The starting design was an 84-residue minibinder against a Peptidase M15A C-terminal domain-containing protein.

Target sequence: MIVLKREFASPHFKWRELECKCKRICGVGGNKARWIQPEAIEKLEVMRDLLGLPMRINSSARCPLHNAHVGGAPLSTHRSTESMPTRAFDVAITMDKDRIIEAAVEAGFNGIGINYRTFVHVDNRPRRARW

Starting design: GEEYGDYDDAKADVEDWKEEVEYIRDQVKQKLSPAELDYLKEYIEVLLKILKRKAKRADGEDAKEYQRLIKEAEALLKQVEAQQ

Here is the predicted structure of the unmutated complex.
């Protein structure tokens, strides 16, 4: 039985790292928006185990307002609501980029974006997408 | 460049933005605290800027739909402001 401390969303990742980065309370219970698809965070944990090294997450959940502010589309996999939780993580490039990409594929993330300077985007969309 | 990864920014179509306005409409129907009204007002204002830019770039039926969405969002903004 795994018992998580309150600040942890999963064994290796804290809510503060994954929740919306806006400057206001935009979620439930006095929190920032933090609705994350359970399967997506399970796959993130698989990546962490495969890499065997700490991961840093630049961005995950974005409340609708923050998503709009940063130019995100309505269907962005980062957009987080209770009915449509976040499925995406921007994984900071703190190690060999190819290792991150390979771990994301092995963990089962279908969406993988590599055209960013400081991170690899991974998401749990239903169909394979690469960019 | 921006630090956020997103596959879909350029691919959103008018139906996607219609769903966004519908989401806002559903939020306005709820009981709203002063803080929630402030949040929603800012959200609608950001959305209006986006919709107006999309309307300028669209043609035909898409442009007409964007104009309709703009009018609806402006009405929702007035409703929020009236509750403040």
């Amino acid at each position: 039985m795994i018992v998580l401390k309150r600040e942890f969303a999963s064994p290796h990742f804290k809510w503060r790292e994954l929740e919306c980065k806006c400057k206001r309370i935009c979620g439930v219970g006095g929190n920032k928006a933090r609705w994350i698809q359970p399967e997506a965070i399970e796959k993130l944990e698989v990546m962490r185990d495969l890499l065997g090294l700490p991961m840093r997450i630049n961005s995950s959940a974005r409340c609708p307002l923050h998503n709009a502010h940063v130019g995100g589309a309505p269907l962005s996999t980062h957009r987080s609501t209770e009915s449509m939780p976040t499925r995406a993580f921007d994984v900071a490039i703190t190690m060999d980029k190819d290792r991150i990409i390979e771990a994301a594929v092995e963990a089962g993330f279908n969406g993988i974006g590599i055209n960013y300077r400081t991170f690899v985007h991974v998401d749990n969309r239903p169909r394979r997408a690469r960019w | 460049g921006e630090e956020y990864g997103d596959y879909d920014d350029a691919k959103a179509d008018v139906e996607d933005w219609k769903e966004e306005v519908e989401y806002i409409r559903d939020q306005v129907k709820q009981k709203l605290s002063p803080a929630e009204l402030d949040y929603l007002k800012e959200y609608i204002e950001v959305l209006l800027k986006i919709l107006k830019r999309k309307a300028k770039r669209a043609d035909g039926e898409d442009a007409k739909e964007y104009q309709r969405l703009i009018k609806e969002a402006e009405a929702l903004l007035k409703q929020v402001e009236a509750q403040q």

The binder's N-terminal loop lay against the target, with its D6 forming a salt bridge to target R62 and a hydrogen bond to S76. Its first helix covered target P74 and L75, while its second met P64 and L65. All structures and outcomes here were computed, not measured in experiments. Mutations always refer to the binder.

## Design 1: E3, Y4, E20

The first design combined E3→M, Y4→D and E20→M. In the loop, E3 had paired with target R117 and hydrogen-bonded to T118, and Y4 had rested on V70. In helix 1, E20 had touched target P74 and paired with R79.

The set was expected to weaken binding greatly. No reliable complex emerged. Losing charge pairs and an aromatic contact together may have been too much, and the starting design stayed.

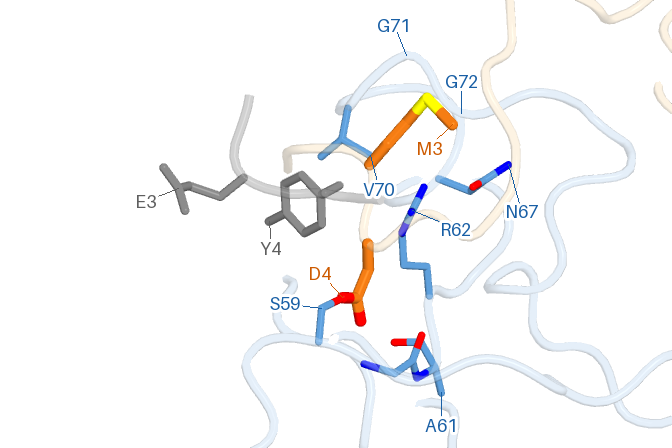
E3→M and Y4→D laid onto the earlier pose near target R62, V70 and G71, with old side chains gray, new ones orange and target residues blue. Throughout, dashed lines are the polar contacts of just the one model drawn; the text follows the consensus of the predictions, so the two can differ.

## Design 2: Y7, D9, Y43

Next came Y7→Q, D9→G and Y43→F. Y7 had leaned on target W131, D9 had hydrogen-bonded to the A73 backbone, and Y43, in helix 2, had covered P64 and L65.

For this variant, we'd expect binding far stronger than the running best's, and all three mutations were carried forward. Q7 and G9 made backbone-to-backbone hydrogen bonds with target A73 and G71, respectively, and Q7 also touched L75 and S76. F43 kept the tyrosine's contacts. Binder D6 gained target T77 and H121, while E3 and Y4 lost their earlier partners. The loop had probably settled closer along the target's backbone, though no one mutation could be credited.

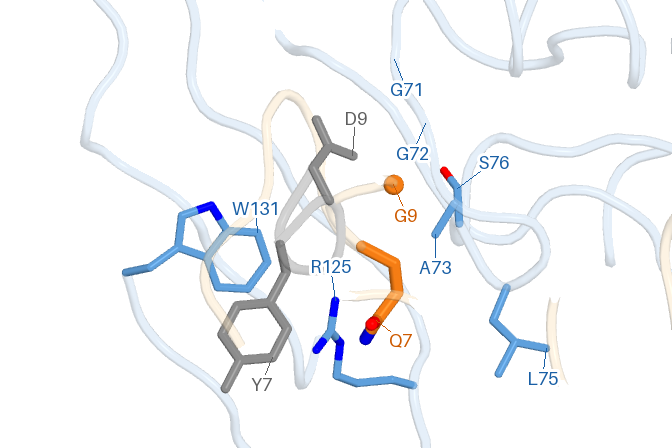
Y7→Q and D9→G beside target G71, A73, L75, S76 and W131.

## Design 3: G9, D16, E20

G9→A, D16→E and E20→A altered the loop glycine bonded to target G71, the helix 1 aspartate lying on P74 and L75, and the partner of R79.

The computed verdict for binding was severe impairment, and the mutations were dropped. The binder could not be placed with confidence. A methyl group may have crowded the backbone pairing at position 9, but the lost salt bridge or the longer residue 16 could also have mattered.

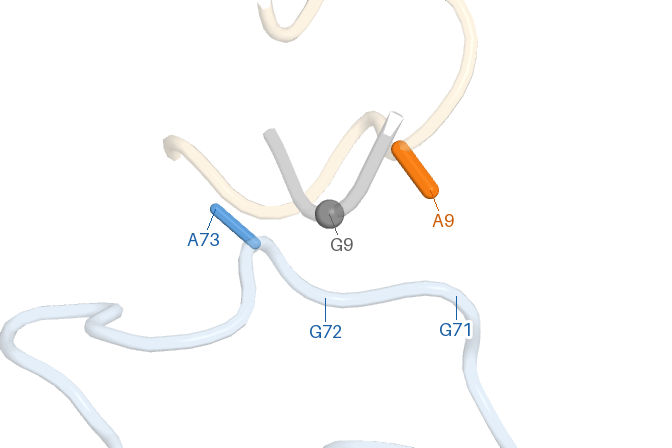
G9→A beside target G71, G72 and A73.

## Design 4: D16, E20, F43

D16→F, E20→D and F43→Q changed residues that had touched target P74 and L75, P74 and R79, and P64 and L65, respectively.

The binder bearing them was predicted to engage the target far less tightly than the running best, which was retained. Its position was uncertain. Aspartate might have fallen short of R79, and glutamine was probably a poor cover for a nonpolar patch.

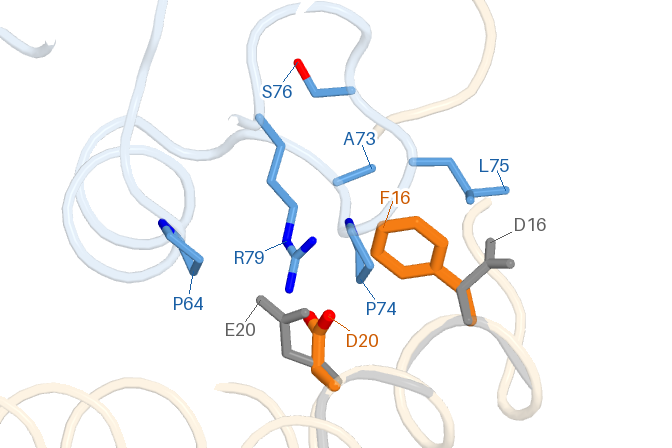
D16→F and E20→D laid onto the earlier pose near target P74, L75 and R79.

## Design 5: E3

E3→P replaced a loop glutamate that by then formed a salt bridge with target R125.

Predicted affinity rose relative to the running best, and the proline was kept. P3 rested against target Y116, while binder D6 took over R125 and gained contact with W131. Proline may have stiffened the loop and offered the aromatic ring a nonpolar surface, with the arginine still finding an acidic partner.

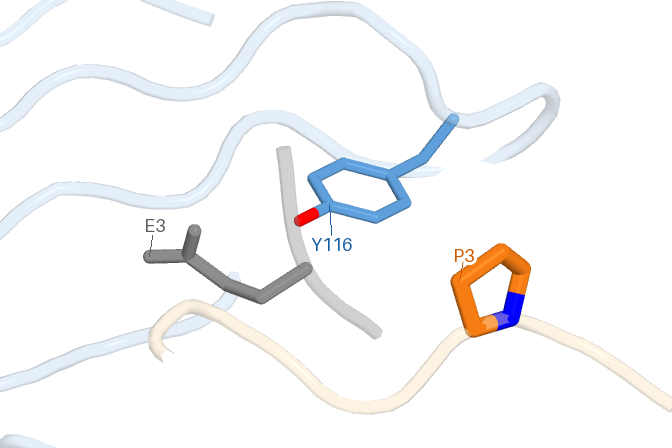
E3→P beside target Y116, with the old binder laid onto the new pose.

## Design 6: Y4, E19, E36

This design introduced Y4→P, E19→I and E36→D. Y4 had touched target V70 and bonded to R62 through its backbone. E19, in helix 1, had only grazed L75, and E36, in helix 2, had no lasting contact.

The trio was expected to improve binding and became part of the running best. P4 kept the R62 bond and met target G71, I19 settled on L75, and D36 touched V28 and hydrogen-bonded to the G29 backbone. Binder P3 gained target F119, while V46 lost A68 and H69. A stiffer loop, a nonpolar partner for leucine and the added hydrogen bond could each have helped.

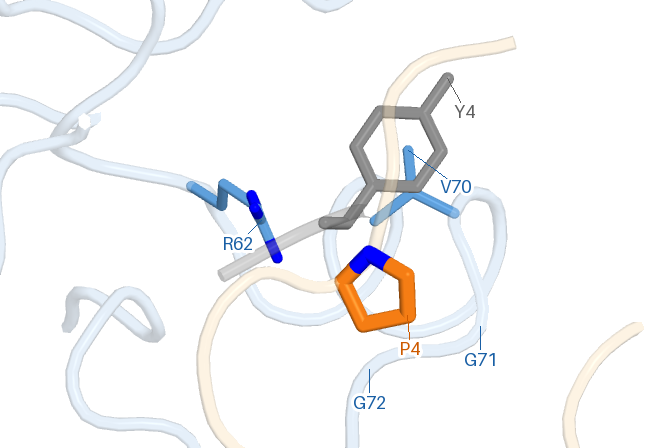
Y4→P beside target R62, V70 and G71.

## Design 7: E2, E20, A35

E2→D, E20→Y and A35→E came together. E2 had hydrogen-bonded to target S59 and H66, paired with R62 and touched V70. E20 had held P74 and R79, while A35 had no steady partner.

Here we'd expect binding weaker than the running best's, so none was kept. D2 touched target F119 instead, and E35 brushed I25. Y20 lay on P64 and P74 and hydrogen-bonded to N67 and the P64 backbone. Binder D6 lost its hold on target S76 and some contact with T77. The new contacts apparently did not repay the lost salt bridges and loop hydrogen bonds.

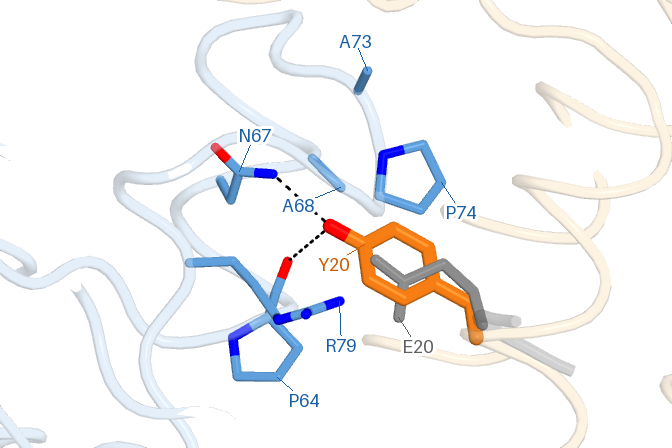
E20→Y among target P64, N67, P74 and R79.

## Design 8: A10, R53, A55

A10→N in the loop, with R53→K and A55→V in helix 2, changed residues that had no persistent target contact.

The predicted verdict for binding was essentially no change, and the running best stood. The replacements also stayed clear of the target, which probably explained the tolerance.

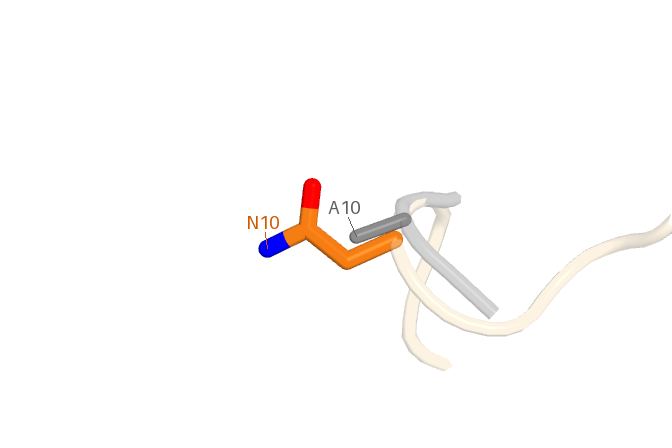
A10→N, with no target residue close enough to draw.

## Design 9: Q83

Q83→M replaced a helix 3 glutamine that had not engaged the target.

This binder was modelled to hold the target about as tightly as the running best and was not adopted. The more hydrophobic methionine found no partner either.

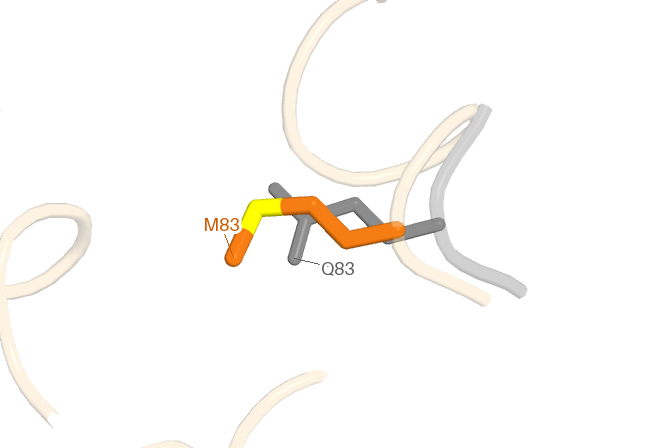
Q83→M, with no target residue in drawing range.

## Design 10: K52

K52→R exchanged positive side chains at a helix 2 position without stable target contact.

Computed affinity stayed roughly level, and lysine remained. Arginine kept the charge and likewise made no lasting contact.

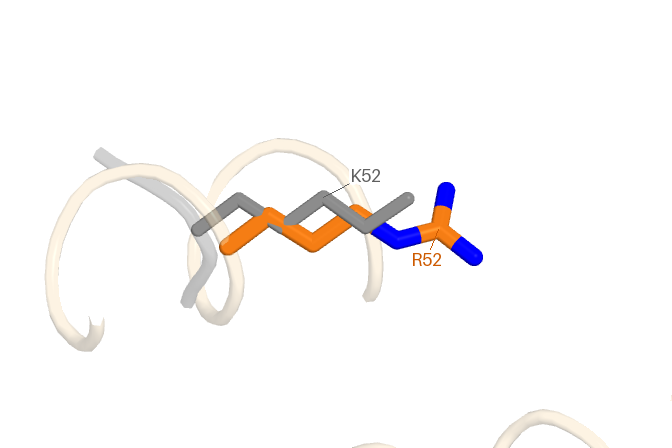
K52→R, with no target residue near enough to show.

## Design 11: G5, Q7, V46

The mutations were G5→Y, Q7→F and V46→I. The G5 backbone had bonded to target Y116, Q7 had paired with the A73 backbone and touched L75, and V46, in helix 2, had met L65.

They were expected to weaken binding sharply and were discarded. No dependable bound arrangement was found. Added aromatic bulk may have kept the loop from lying close to the target.

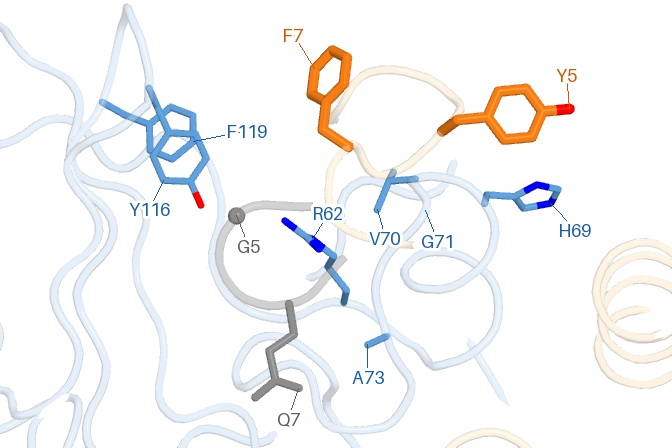
G5→Y and Q7→F laid onto the earlier pose near target R62, A73, Y116 and F119.

## Design 12: G5, Y39, L40

G5→Y, again at the glycine bonded to target Y116, was joined by Y39→I and L40→I in helix 2. Y39 had covered target C26, C63 and L65 and hydrogen-bonded to the L65 backbone. L40 had skimmed V28.

We'd expect much weaker binding than the running best's, which stayed in place. The binder shifted: Y5 only brushed target R62 and Y116, I39 touched R24, and I40 had no steady contact. Binder D8 gained target R125, and F43 and V46 reached A68, but P4 lost G71 and D6 lost contacts with S76 and T77. Crowding the loop and removing the ring at 39 were both plausible causes.

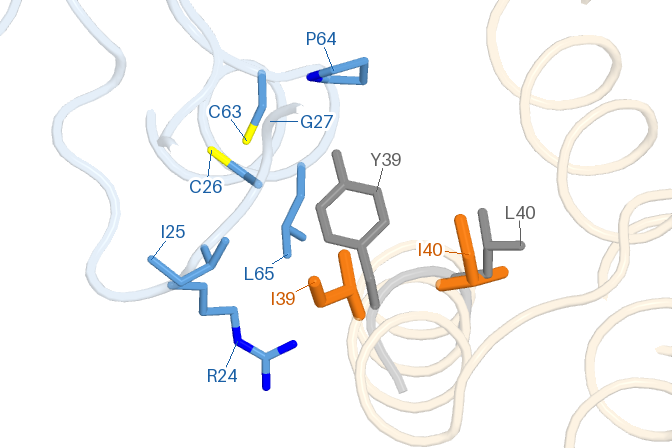
Y39→I and L40→I near target R24, C26, C63 and L65.

## Design 13: Y23, L32, L40

Y23→D, L32→R and L40→I followed. Y23, in helix 1, had rested on target P64 and T81, while L32, in a loop, and L40 had only lightly touched V28.

The computed verdict was a large impairment of binding, and the set was dropped. The complex could not be modelled reliably. Putting a charge where an aromatic ring had covered proline was a likely contributor, though it was not tested alone.

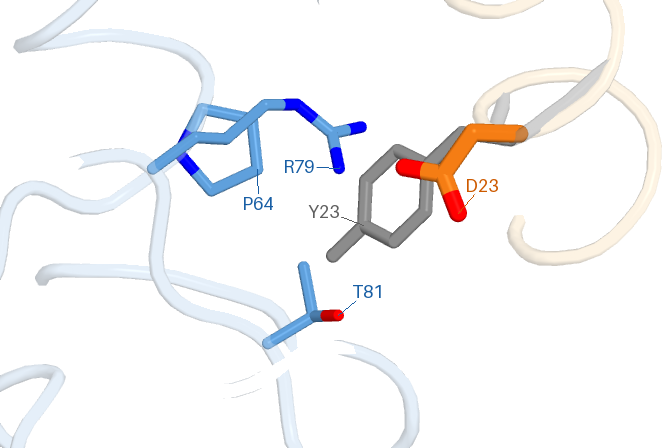
Y23→D laid onto the earlier pose near target P64, R79 and T81.

## Design 14: F43

F43→E put an acid in place of the ring covering target P64 and L65.

This binder was predicted to engage the target far less tightly than the running best, so phenylalanine stayed. No trustworthy placement emerged. The patch probably needed nonpolar cover and disfavored a buried charge, consistent with tyrosine and phenylalanine both sitting there and with the result for the glutamine-containing design.

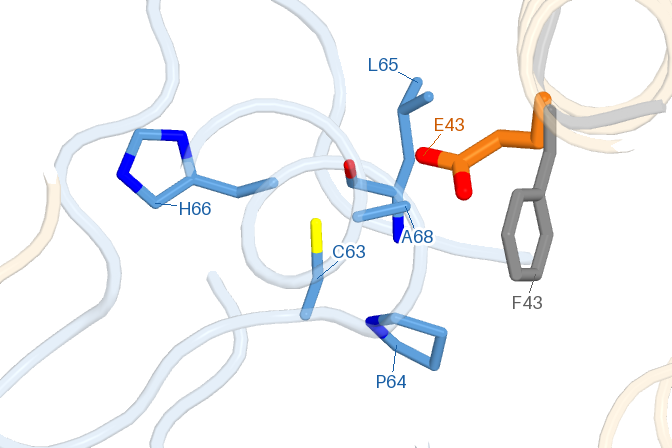
F43→E laid onto the earlier pose near target P64, L65 and A68.

## Design 15: Q7, G9, D16

Q7→K, G9→R and D16→N changed the loop residues bonded to the backbone of target A73 and G71, along with the aspartate on P74 and L75.

Predicted affinity fell steeply, and none was carried forward. The binding mode was unresolved. Arginine may have been too large for position 9, and the more positive binder may have suited this arginine-bearing surface poorly.

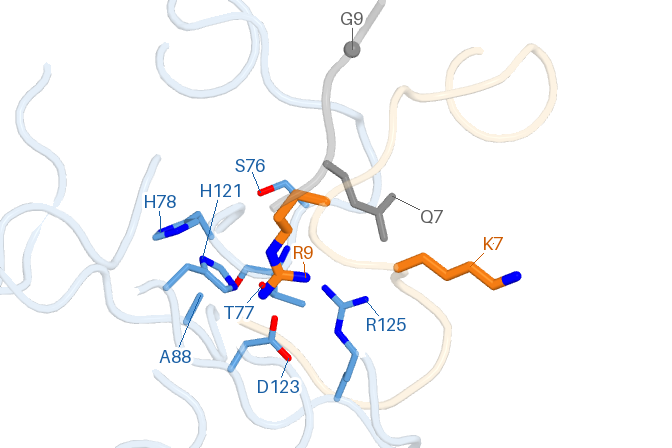
G9→R and Q7→K laid onto the earlier pose near target H78, H121, D123 and R125.

## Design 16: E74

E74→Q removed a charge from a binder helix 3 residue with no sustained target contact.

It was expected to leave binding about as it was and was not kept. Glutamine made no steady contact either.

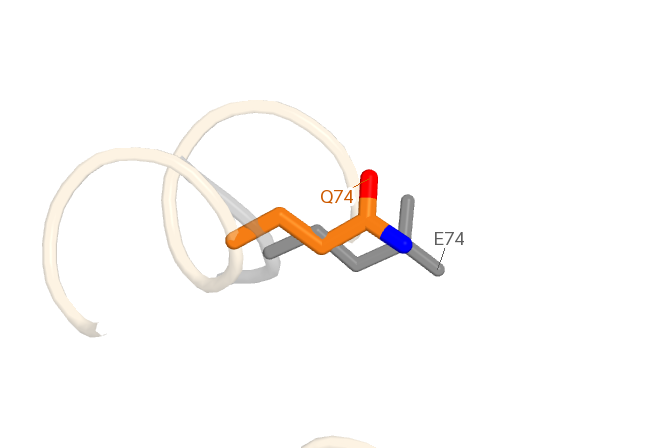
E74→Q, with no target residue close enough to appear.

## The best design and what the target favored

Design 6 was the best overall, carrying E3→P, Y4→P, Y7→Q, D9→G, E19→I, E36→D and Y43→F. Its complex was confidently modelled, with predicted binding far stronger than at the start.

Final sequence: GEPPGDQDGAKADVEDWKIEVEYIRDQVKQKLSPADLDYLKEFIEVLLKILKRKAKRADGEDAKEYQRLIKEAEALLKQVEAQQ

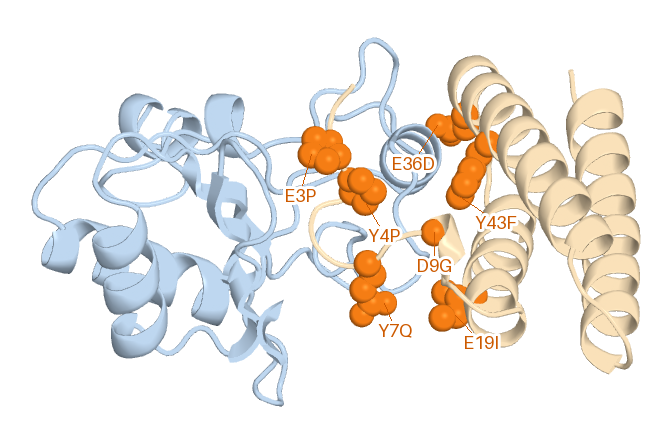
The whole final complex, target pale blue and binder pale orange, with side chains that differ from the start as orange spheres.

The predictions favored a compact binder loop lying close to the target: proline at 3 and 4, glycine at 5 and 9, and glutamine at 7, with backbone bonds to target R62, Y116, G71 and A73. They also favored glutamates at 2 and 20, facing target R62 and R79. Binder D6, never mutated, held target S76, T77 and R125 despite the nearby like charge of D123.

On the helices, the favored arrangement put binder Y23, Y39 and F43 around target P64 and L65, D16 and I19 against L75, and D36 by V28. Only positions 3 and 43 were tested singly at the interface, so the other preferences were inferred from combinations. The predictions argued against a charge at 43 and, less directly, against bulk at 5 or 9, losing the rings at 23 or 39, and replacing E20. Mutations away from the interface offered no predicted gain.